A patch of protein surface that mixes oily side chains with charged ones poses a double problem: a binder has to cover the first without stripping water from the second and leaving them unpartnered. The site on limonene-1,2-epoxide hydrolase was such a patch, with proline, tryptophan and leucines close to acids and arginines. All structures and effects on binding here were computed predictions, not measurements.

Target: MASASDNEQLVRDMLSAWERRDSRFILEHLTEDAVYHAVPLRPVIGKAALTPWVTSFEDVAPGRLEVRNQVAGGDVVMNERTDHITIEGTEVSLAICAVFEIEEGRIRAWREYFDLAGLRASLP

Starting nanobody: QVQLQESGGGLVQAGGSLRLSCAASGNTLSTYAFGWYRQAPGKEREFVAAITSTGRQYYADSVKGRFTISRDNAKNTVYLQMNSLKPEDTAVYYCASFLGLYWGQGTQVTVSS

Computed backbone of the complex, before any changes:
């Protein structure tokens, strides 16, 4: 049984893997039925649907995911971050609050809350 | 701000072919990743195919070998060539930016036996 400390470390490792474009690590730590949900948008359901999405970031310049706060309790981890990333050719700094639900060392749900209207206004 | 418009849907007999188009306006297509999704009545919207800004192509297992995604940056258009169509391919097909920031209105594809 994974501890809250183990779950907290998993989330940090996942964010680090995103920064390194390590798609294999990311995919290995998602459950088969994992749901990624940028909450203002439609969710992406299942690892099969997520795979091309995850691997497409190998084609994009590395970003930096700056964690301000992270807390864990039980199988849930939450963090507050600023993501310094490139979206459609534009560099943005996006404030995110995220929730991760973890099942036996793999992420089953990954929800991200952010200001979609603000993001769209910053894109060309 | 990108606007997406699908076209090319219709009625076709099983074994036939259709070519869907997704015209993008607003920004230059070359900086966008795009995907095709479909939704049959009573079912969840499902991934069909994606093409990245660098041209890498991805397909759902159910369409591999039958569907081909491509892009023409000069025309700001993404295409889905659908061959060997089956009745189970019947759905509304949606073009979307890869992250779901923009969606088209959808185009109906109906495959009759």
């Amino acid at each position: 049984m994974a501890s809250a400390s183990d779950n907290e470390q998993l989330v940090r490792d996942m964010l680090s893997a995103w920064e390194r474009r390590d798609s294999r690590f990311i995919l290995e730590h998602l459950t088969e039925d994992a749901v990624y949900h940028a909450v203002p948008l439609r969710p992406v359901i299942g690892k099969a649907a997520l795979t091309p999405w995850v691997t497409s970031f190998e084609d994009v310049a590395p970003g930096r995911l700056e964690v301000r706060n992270q807390v864990a309790g039980g199988d849930v981890v939450m963090n507050e971050r600023t993501d310094h990333i490139t979206i459609e050719g534009t560099e943005v700094s996006l404030a995110i609050c995220a929730v991760f639900e973890i099942e036996e060392g793999r992420i089953r749900a990954w929800r991200e809350y952010f200001d979609l209207a603000g993001l769209r206004a910053s894109l060309p | 701000q990108v606007q997406l418009q699908e076209s090319g849907g219709g009625l076709v007999q099983a074994g036939g072919s259709l070519r869907l188009s997704c015209a993008a306006s607003g920004n230059t297509l070359s900086t966008y990743a795009f995907g095709w999704y479909r939704q049959a009545p009573g079912k969840e919207r499902e991934f069909v195919a994606a093409i990245t800004s660098t041209g890498r192509q991805y397909y759902a297992d159910s369409v591999k070998g039958r569907f081909t995604i491509s892009r023409d940056n000069a025309k700001n258009t993404v295409y889905l060539q659908m061959n060997s169509l089956k009745p189970e391919d019947t759905a509304v097909y949606y073009c979307a930016s890869f992250l779901g920031l923009y969606w088209g209105q959808g185009t109906q594809v109906t495959v009759s036996s």

Numbering is sequential along each chain rather than by an antibody convention. Each step substituted binder residues in the running best and was compared with it.

## Step 1: positions 58 and 99

With leucine in place of Tyr58 and aspartate in place of Leu99, the binder was predicted to grip far less tightly. Tyr58, in CDR2, had rested against target Pro52 and hydrogen-bonded to Thr55, while Leu99, in CDR3, lay against target Trp53 and Phe57. No reliable pose emerged, though burying an acid beside aromatic rings would plausibly be costly.

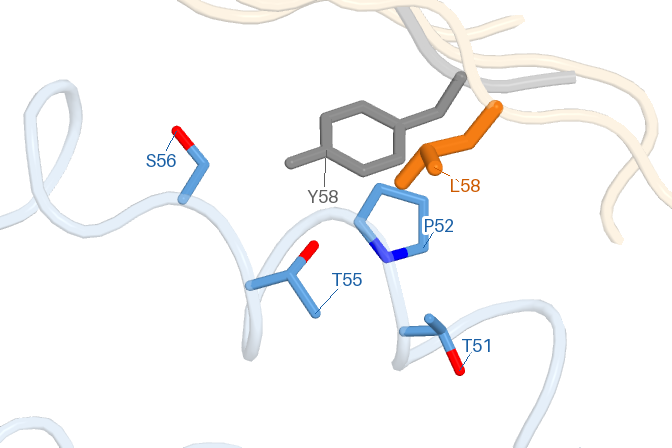
Leucine in place of Tyr58 near target Pro52 and Thr55, with the old side chain gray, the new one orange and target residues blue. Dashes in these pictures mark polar contacts in a single prediction; the discussion ignores those that don't recur across predictions.

## Step 2: positions 58 and 97

The sequence containing leucine in place of Tyr58 and proline in place of Ser97 bound more loosely in the model. Leu58 reached target Thr51 and Pro52 but had no hydroxyl for Thr55. Pro97 lost serine's faint contact with target Glu88 and may have distorted CDR3, since Leu99 also left target Phe57.

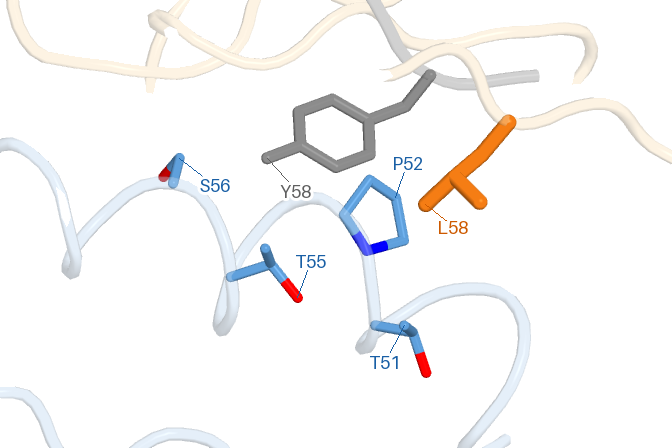
Leucine in place of Tyr58, with target Thr51, Pro52 and Thr55.

## Step 3: positions 56 and 98

Lysine in place of Arg56 and tryptophan in place of Phe98 were predicted to leave binding about unchanged. Trp98 met target Pro52 and Trp53 as phenylalanine had. Lys56 lost the salt bridges to target Glu58 and Asp59, and Leu99 lost its aromatic partners, suggesting that none of these contacts was essential.

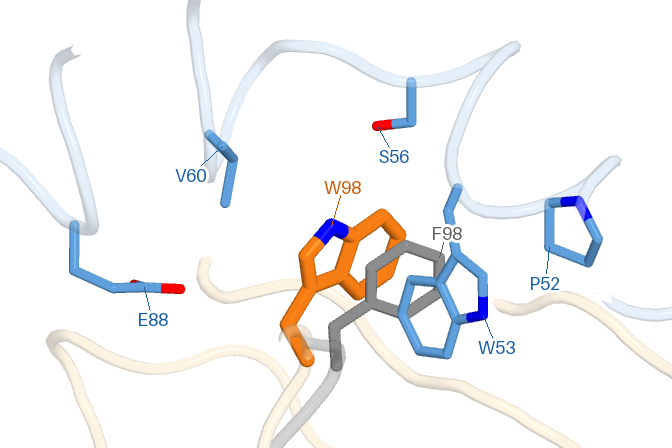
Tryptophan in place of Phe98, with target Pro52 and Trp53.

## Step 4: position 32

With phenylalanine in place of Tyr32, the modelled grip was much as before. Without its hydroxyl, this CDR1 ring exchanged contact with target Glu88 for neighboring Ile87, apparently an even trade.

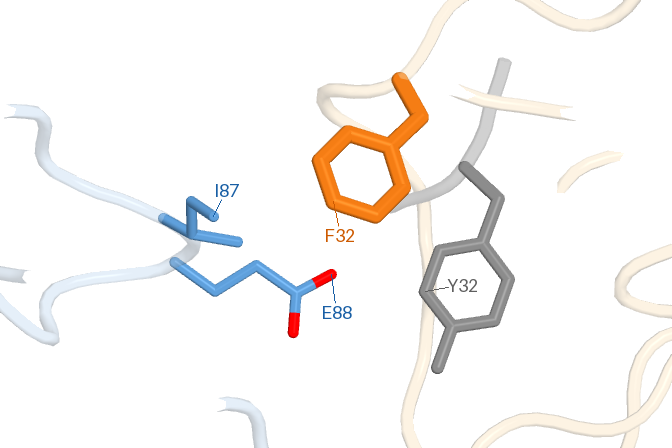
Phenylalanine in place of Tyr32, with target Ile87 and Glu88.

## Step 5: position 99

Predicted affinity following glutamine in place of Leu99 turned out about the same. Gln99 kept target Phe57 but left Trp53, and binder Tyr58 lost its hydrogen bond to target Thr55. Position 99 seemed able to accept a neutral polar group.

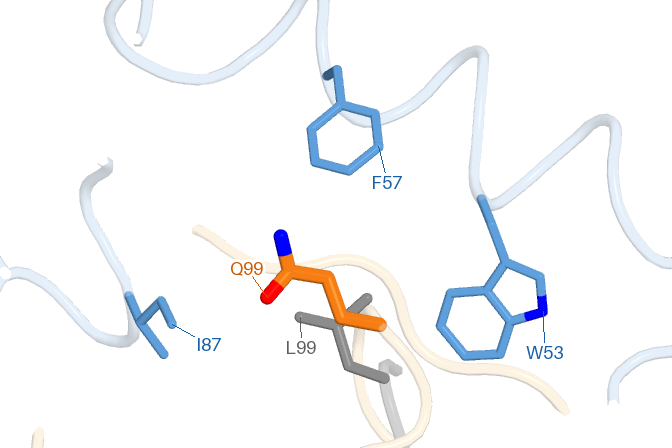
Glutamine in place of Leu99, with target Trp53 and Phe57.

## Step 6: positions 32 and 58

The form with lysine in place of Tyr32 and valine in place of Tyr58 was predicted to grip less tightly. Lysine might have paired with target Glu88, while valine offered little reach toward Pro52 and Thr55, but the pose was too uncertain to assess either.

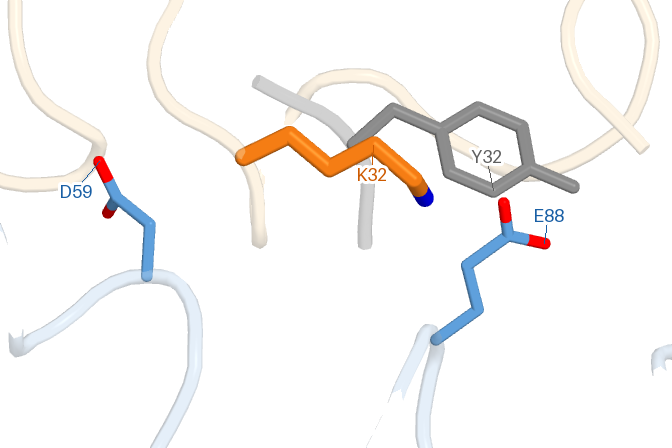
Lysine in place of Tyr32, with target Asp59 and Glu88.

## Step 7: position 31

The sequence containing glutamate in place of Thr31 bound with roughly unchanged computed tightness. Threonine had only grazed target Glu88, and glutamate only grazed Val60, probably too peripheral a contact for its charge to matter.

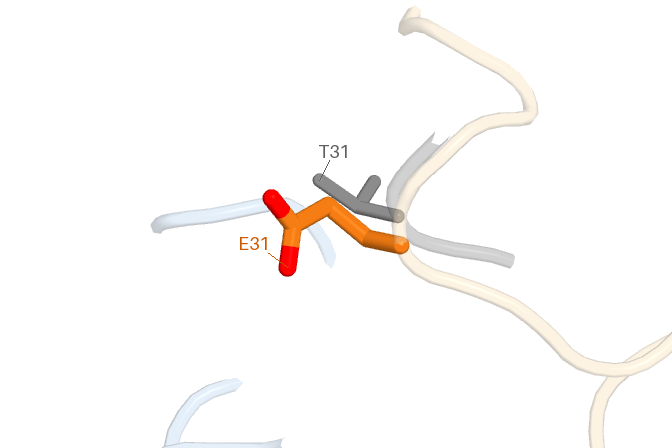
Glutamate in place of Thr31, with the old binder laid onto the new pose and no target residue close enough to draw.

## Step 8: positions 32 and 98

Isoleucine in place of Tyr32 and leucine in place of Phe98 were predicted to strengthen binding. Ile32 stayed against target Glu88, Leu98 kept Trp53 but gave up Pro52, and binder Leu99 gained target Ile87. Smaller aliphatic groups may have let the loops settle more closely. The pair became part of the running best.

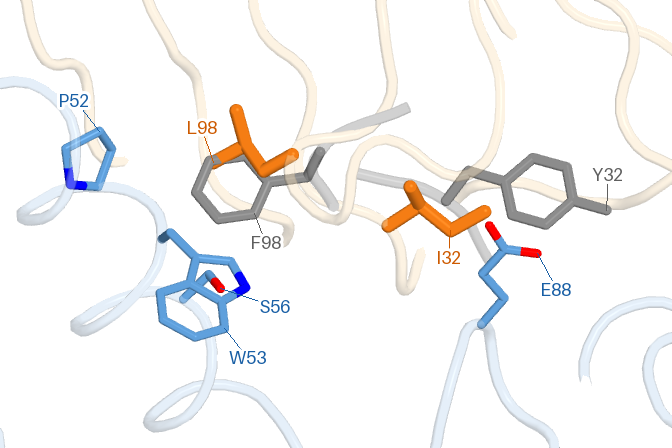
Isoleucine in place of Tyr32 and leucine in place of Phe98, with target Pro52, Trp53 and Glu88.

## Step 9: positions 101 and 102

With methionine in place of Leu101 and glutamine in place of Tyr102, the modelled grip was far looser. In CDR3, Leu101 had nestled against target Leu41 and Leu119, its backbone hydrogen-bonded to Arg120; methionine merely brushed them. Gln102 lost tyrosine's hydrogen bond and packing with target Glu88. Binder Gln1 also lost its bond to target Arg120, and binder Thr52 and Thr54 theirs to Asp59, suggesting widespread loosening.

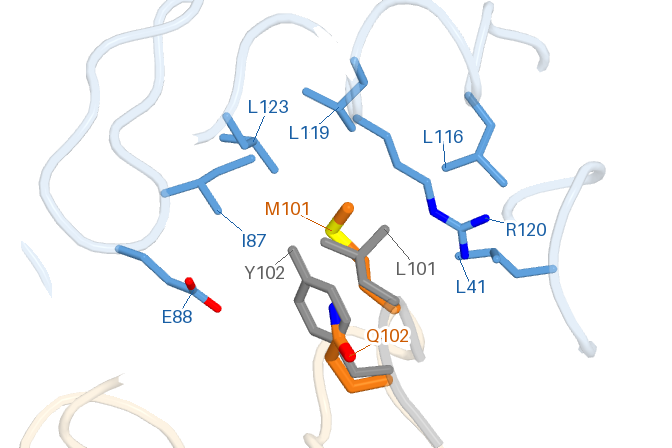
Methionine in place of Leu101 and glutamine in place of Tyr102, with target Leu41, Glu88, Leu119 and Arg120.

## Step 10: positions 101 and 102

Predicted affinity following proline in place of Leu101 and glutamine in place of Tyr102 turned out lower. Proline, which has no backbone NH, made no hydrogen bond to target Arg120, and Gln102 again missed Glu88. The binder shifted, bringing its Leu99 against target Leu41 and its Gly100 backbone to target Arg42, which apparently did not compensate.

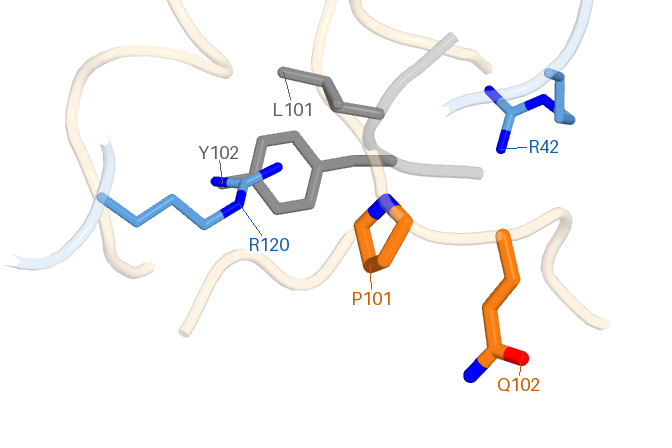
Proline in place of Leu101 and glutamine in place of Tyr102 near target Arg42 and Arg120, with the old binder laid onto the new pose.

## Step 11: position 102

The form with asparagine in place of Tyr102 was predicted to grip about as tightly. Its amide preserved the hydrogen bond to target Glu88, and binder Arg56 gained one to the backbone of target Thr55. The ring thus seemed dispensable when the bond survived.

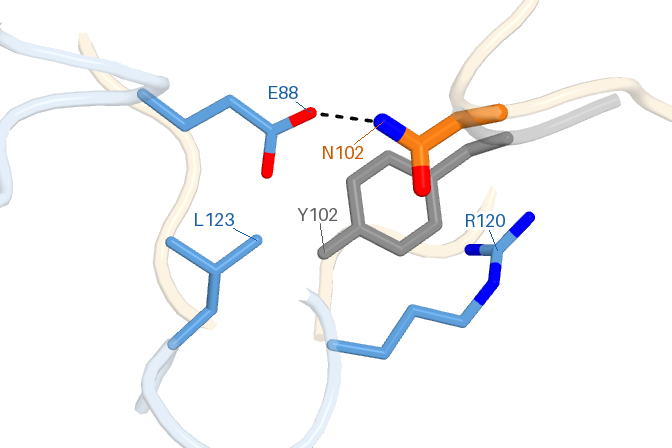
Asparagine in place of Tyr102, with target Glu88, Arg120 and Leu123.

## Step 12: positions 58 and 101

The sequence containing histidine in place of Tyr58 and glutamate in place of Leu101 bound far more loosely in the model. No dependable pose was found. A charge would be expected to sit poorly between target Leu41 and Leu119, but losing tyrosine's cover over Pro52 and Thr55 could also have contributed.

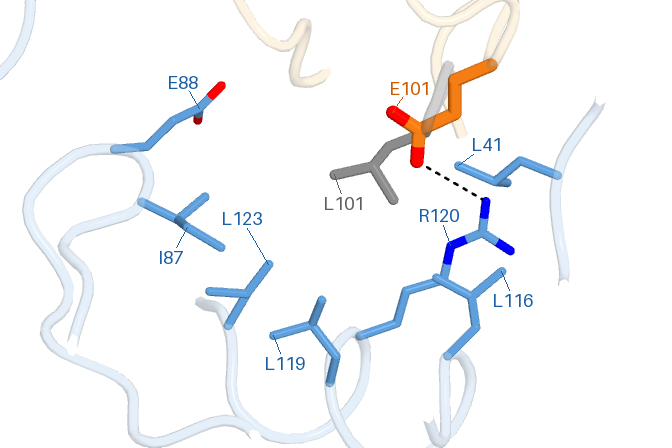
Glutamate in place of Leu101, with target Leu41, Leu119 and Arg120.

## Step 13: positions 52 and 100

Tyrosine in place of both Thr52 and Gly100 was predicted to weaken binding greatly. Thr52, in CDR2, had fitted against target Ser56 and hydrogen-bonded to Asp59, while Gly100, in CDR3, skimmed target Leu41. Either large ring may have crowded the interface, but there was no trustworthy pose to confirm this.

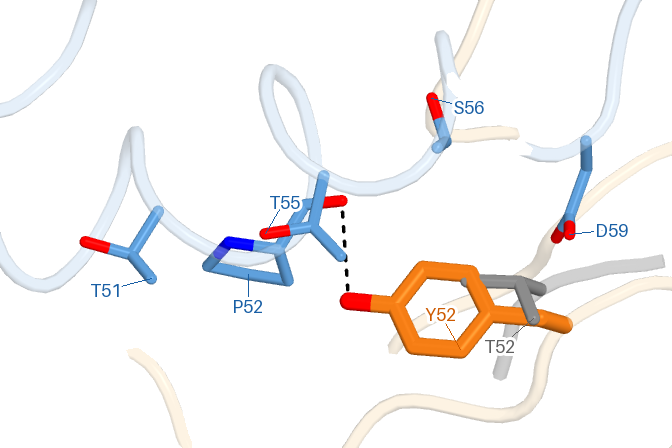
Tyrosine in place of Thr52, with target Ser56 and Asp59.

## Step 14: positions 27 and 58

With glycine in place of Asn27 and asparagine in place of Tyr58, the modelled grip was looser. Gly27, in CDR1, lost target Pro124, and Asn58 kept Pro52 but not Thr55. Binder Thr52 and Thr54 lost their hydrogen bonds to target Asp59, and new contacts to that acid from binder Ala33 and Ser53 seemed a poor replacement.

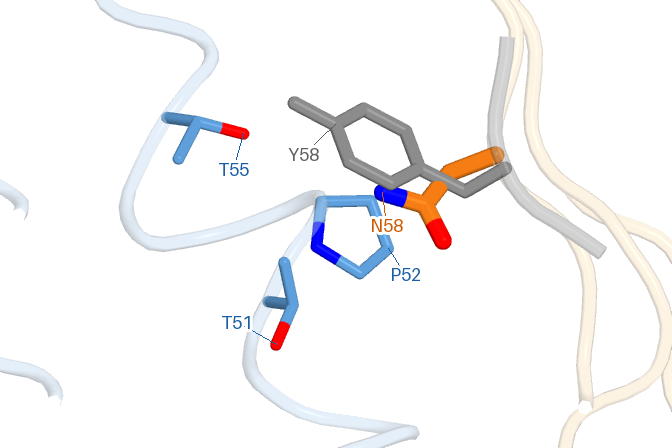
Asparagine in place of Tyr58, with target Thr51, Pro52 and Thr55.

## Step 15: position 53

Predicted affinity following isoleucine in place of Ser53 turned out far higher. Serine had made no lasting contact, whereas isoleucine lay against target Asp59, and binder framework Phe47 gained target Ala48. The branched side chain probably added packing and may have sheltered neighboring hydrogen bonds from water. It was carried forward.

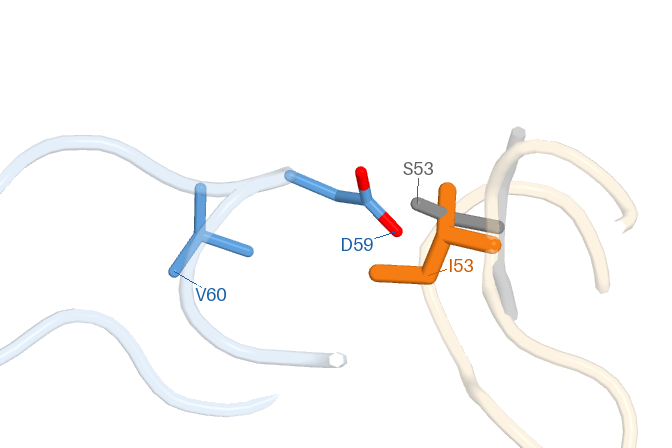
Isoleucine in place of Ser53, with target Asp59 and Val60.

## Step 16: positions 54 and 99

The form with lysine in place of Thr54 and asparagine in place of Leu99 was predicted to grip more tightly. Lys54 lay against target Asp59 and hydrogen-bonded to it through the backbone, as Ile53 now did too, although no salt bridge appeared. Asn99 only brushed target Trp53, where leucine had packed. The gain may have come from CDR2, but neither substitution was tested alone. Both were kept.

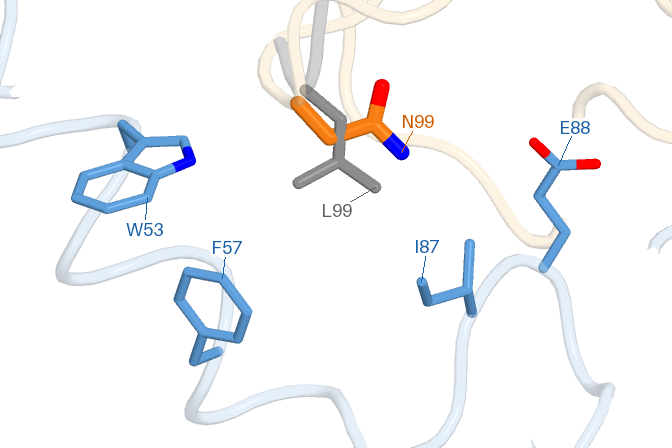
Asparagine in place of Leu99, with target Trp53, Phe57, Ile87 and Glu88.

## Step 17: positions 29 and 31

The sequence containing phenylalanine in place of Leu29 and leucine in place of Thr31 bound more tightly in the model. Position 29 stayed clear of the target, and Leu31 lay against target Glu88 as threonine by then had. Binder Thr28, however, gained a hydrogen bond to that glutamate and contact with target Pro124, suggesting that CDR1 had been reshaped. Both substitutions were kept.

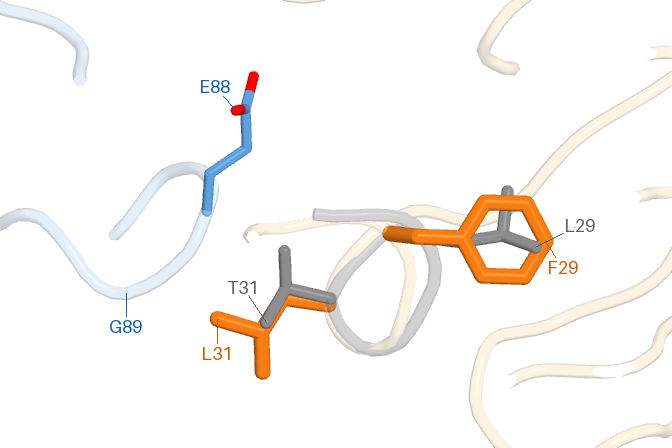
Phenylalanine in place of Leu29 and leucine in place of Thr31, with target Glu88 and Gly89.

## The resulting design

The best design overall combined Phe29, Leu31, Ile32, Ile53, Lys54, Leu98 and Asn99. It had a confidently modelled interface and was predicted to bind far more tightly than the start.

Final sequence: QVQLQESGGGLVQAGGSLRLSCAASGNTFSLIAFGWYRQAPGKEREFVAAITIKGRQYYADSVKGRFTISRDNAKNTVYLQMNSLKPEDTAVYYCASLNGLYWGQGTQVTVSS

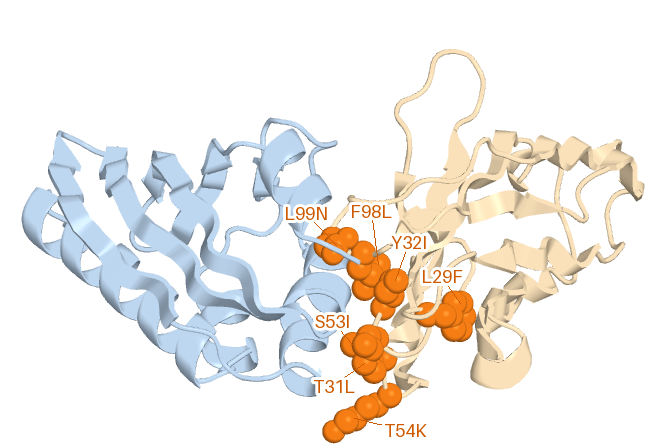
The final complex, with the target pale blue, the binder pale orange and side chains that differ from the start as orange spheres.

## What the target wanted

The predictions favored surrounding the target's two central acids with both hydrogen bonds and nonpolar packing. Target Asp59 took bonds from binder Thr52 and the backbone of Lys54, with Ile53 alongside giving the clearest single gain. Target Glu88 took bonds from binder Thr28 and Tyr102 (or asparagine there), flanked by Leu31 and Ile32. Neither acid appeared to need a salt bridge.

The oily areas suited binder Phe47 and Tyr58 over target Pro52, Leu98 against target Trp53, and Leu101 beside target Leu41, with its backbone bonded to Arg120. Binder position 99 tolerated neutral amides.

The predictions argued against replacing binder Tyr58 or Leu101, placing acids at 99 or 101, and adding large rings at 52 or 100. Each of those changes came paired with another, so their individual costs remained uncertain.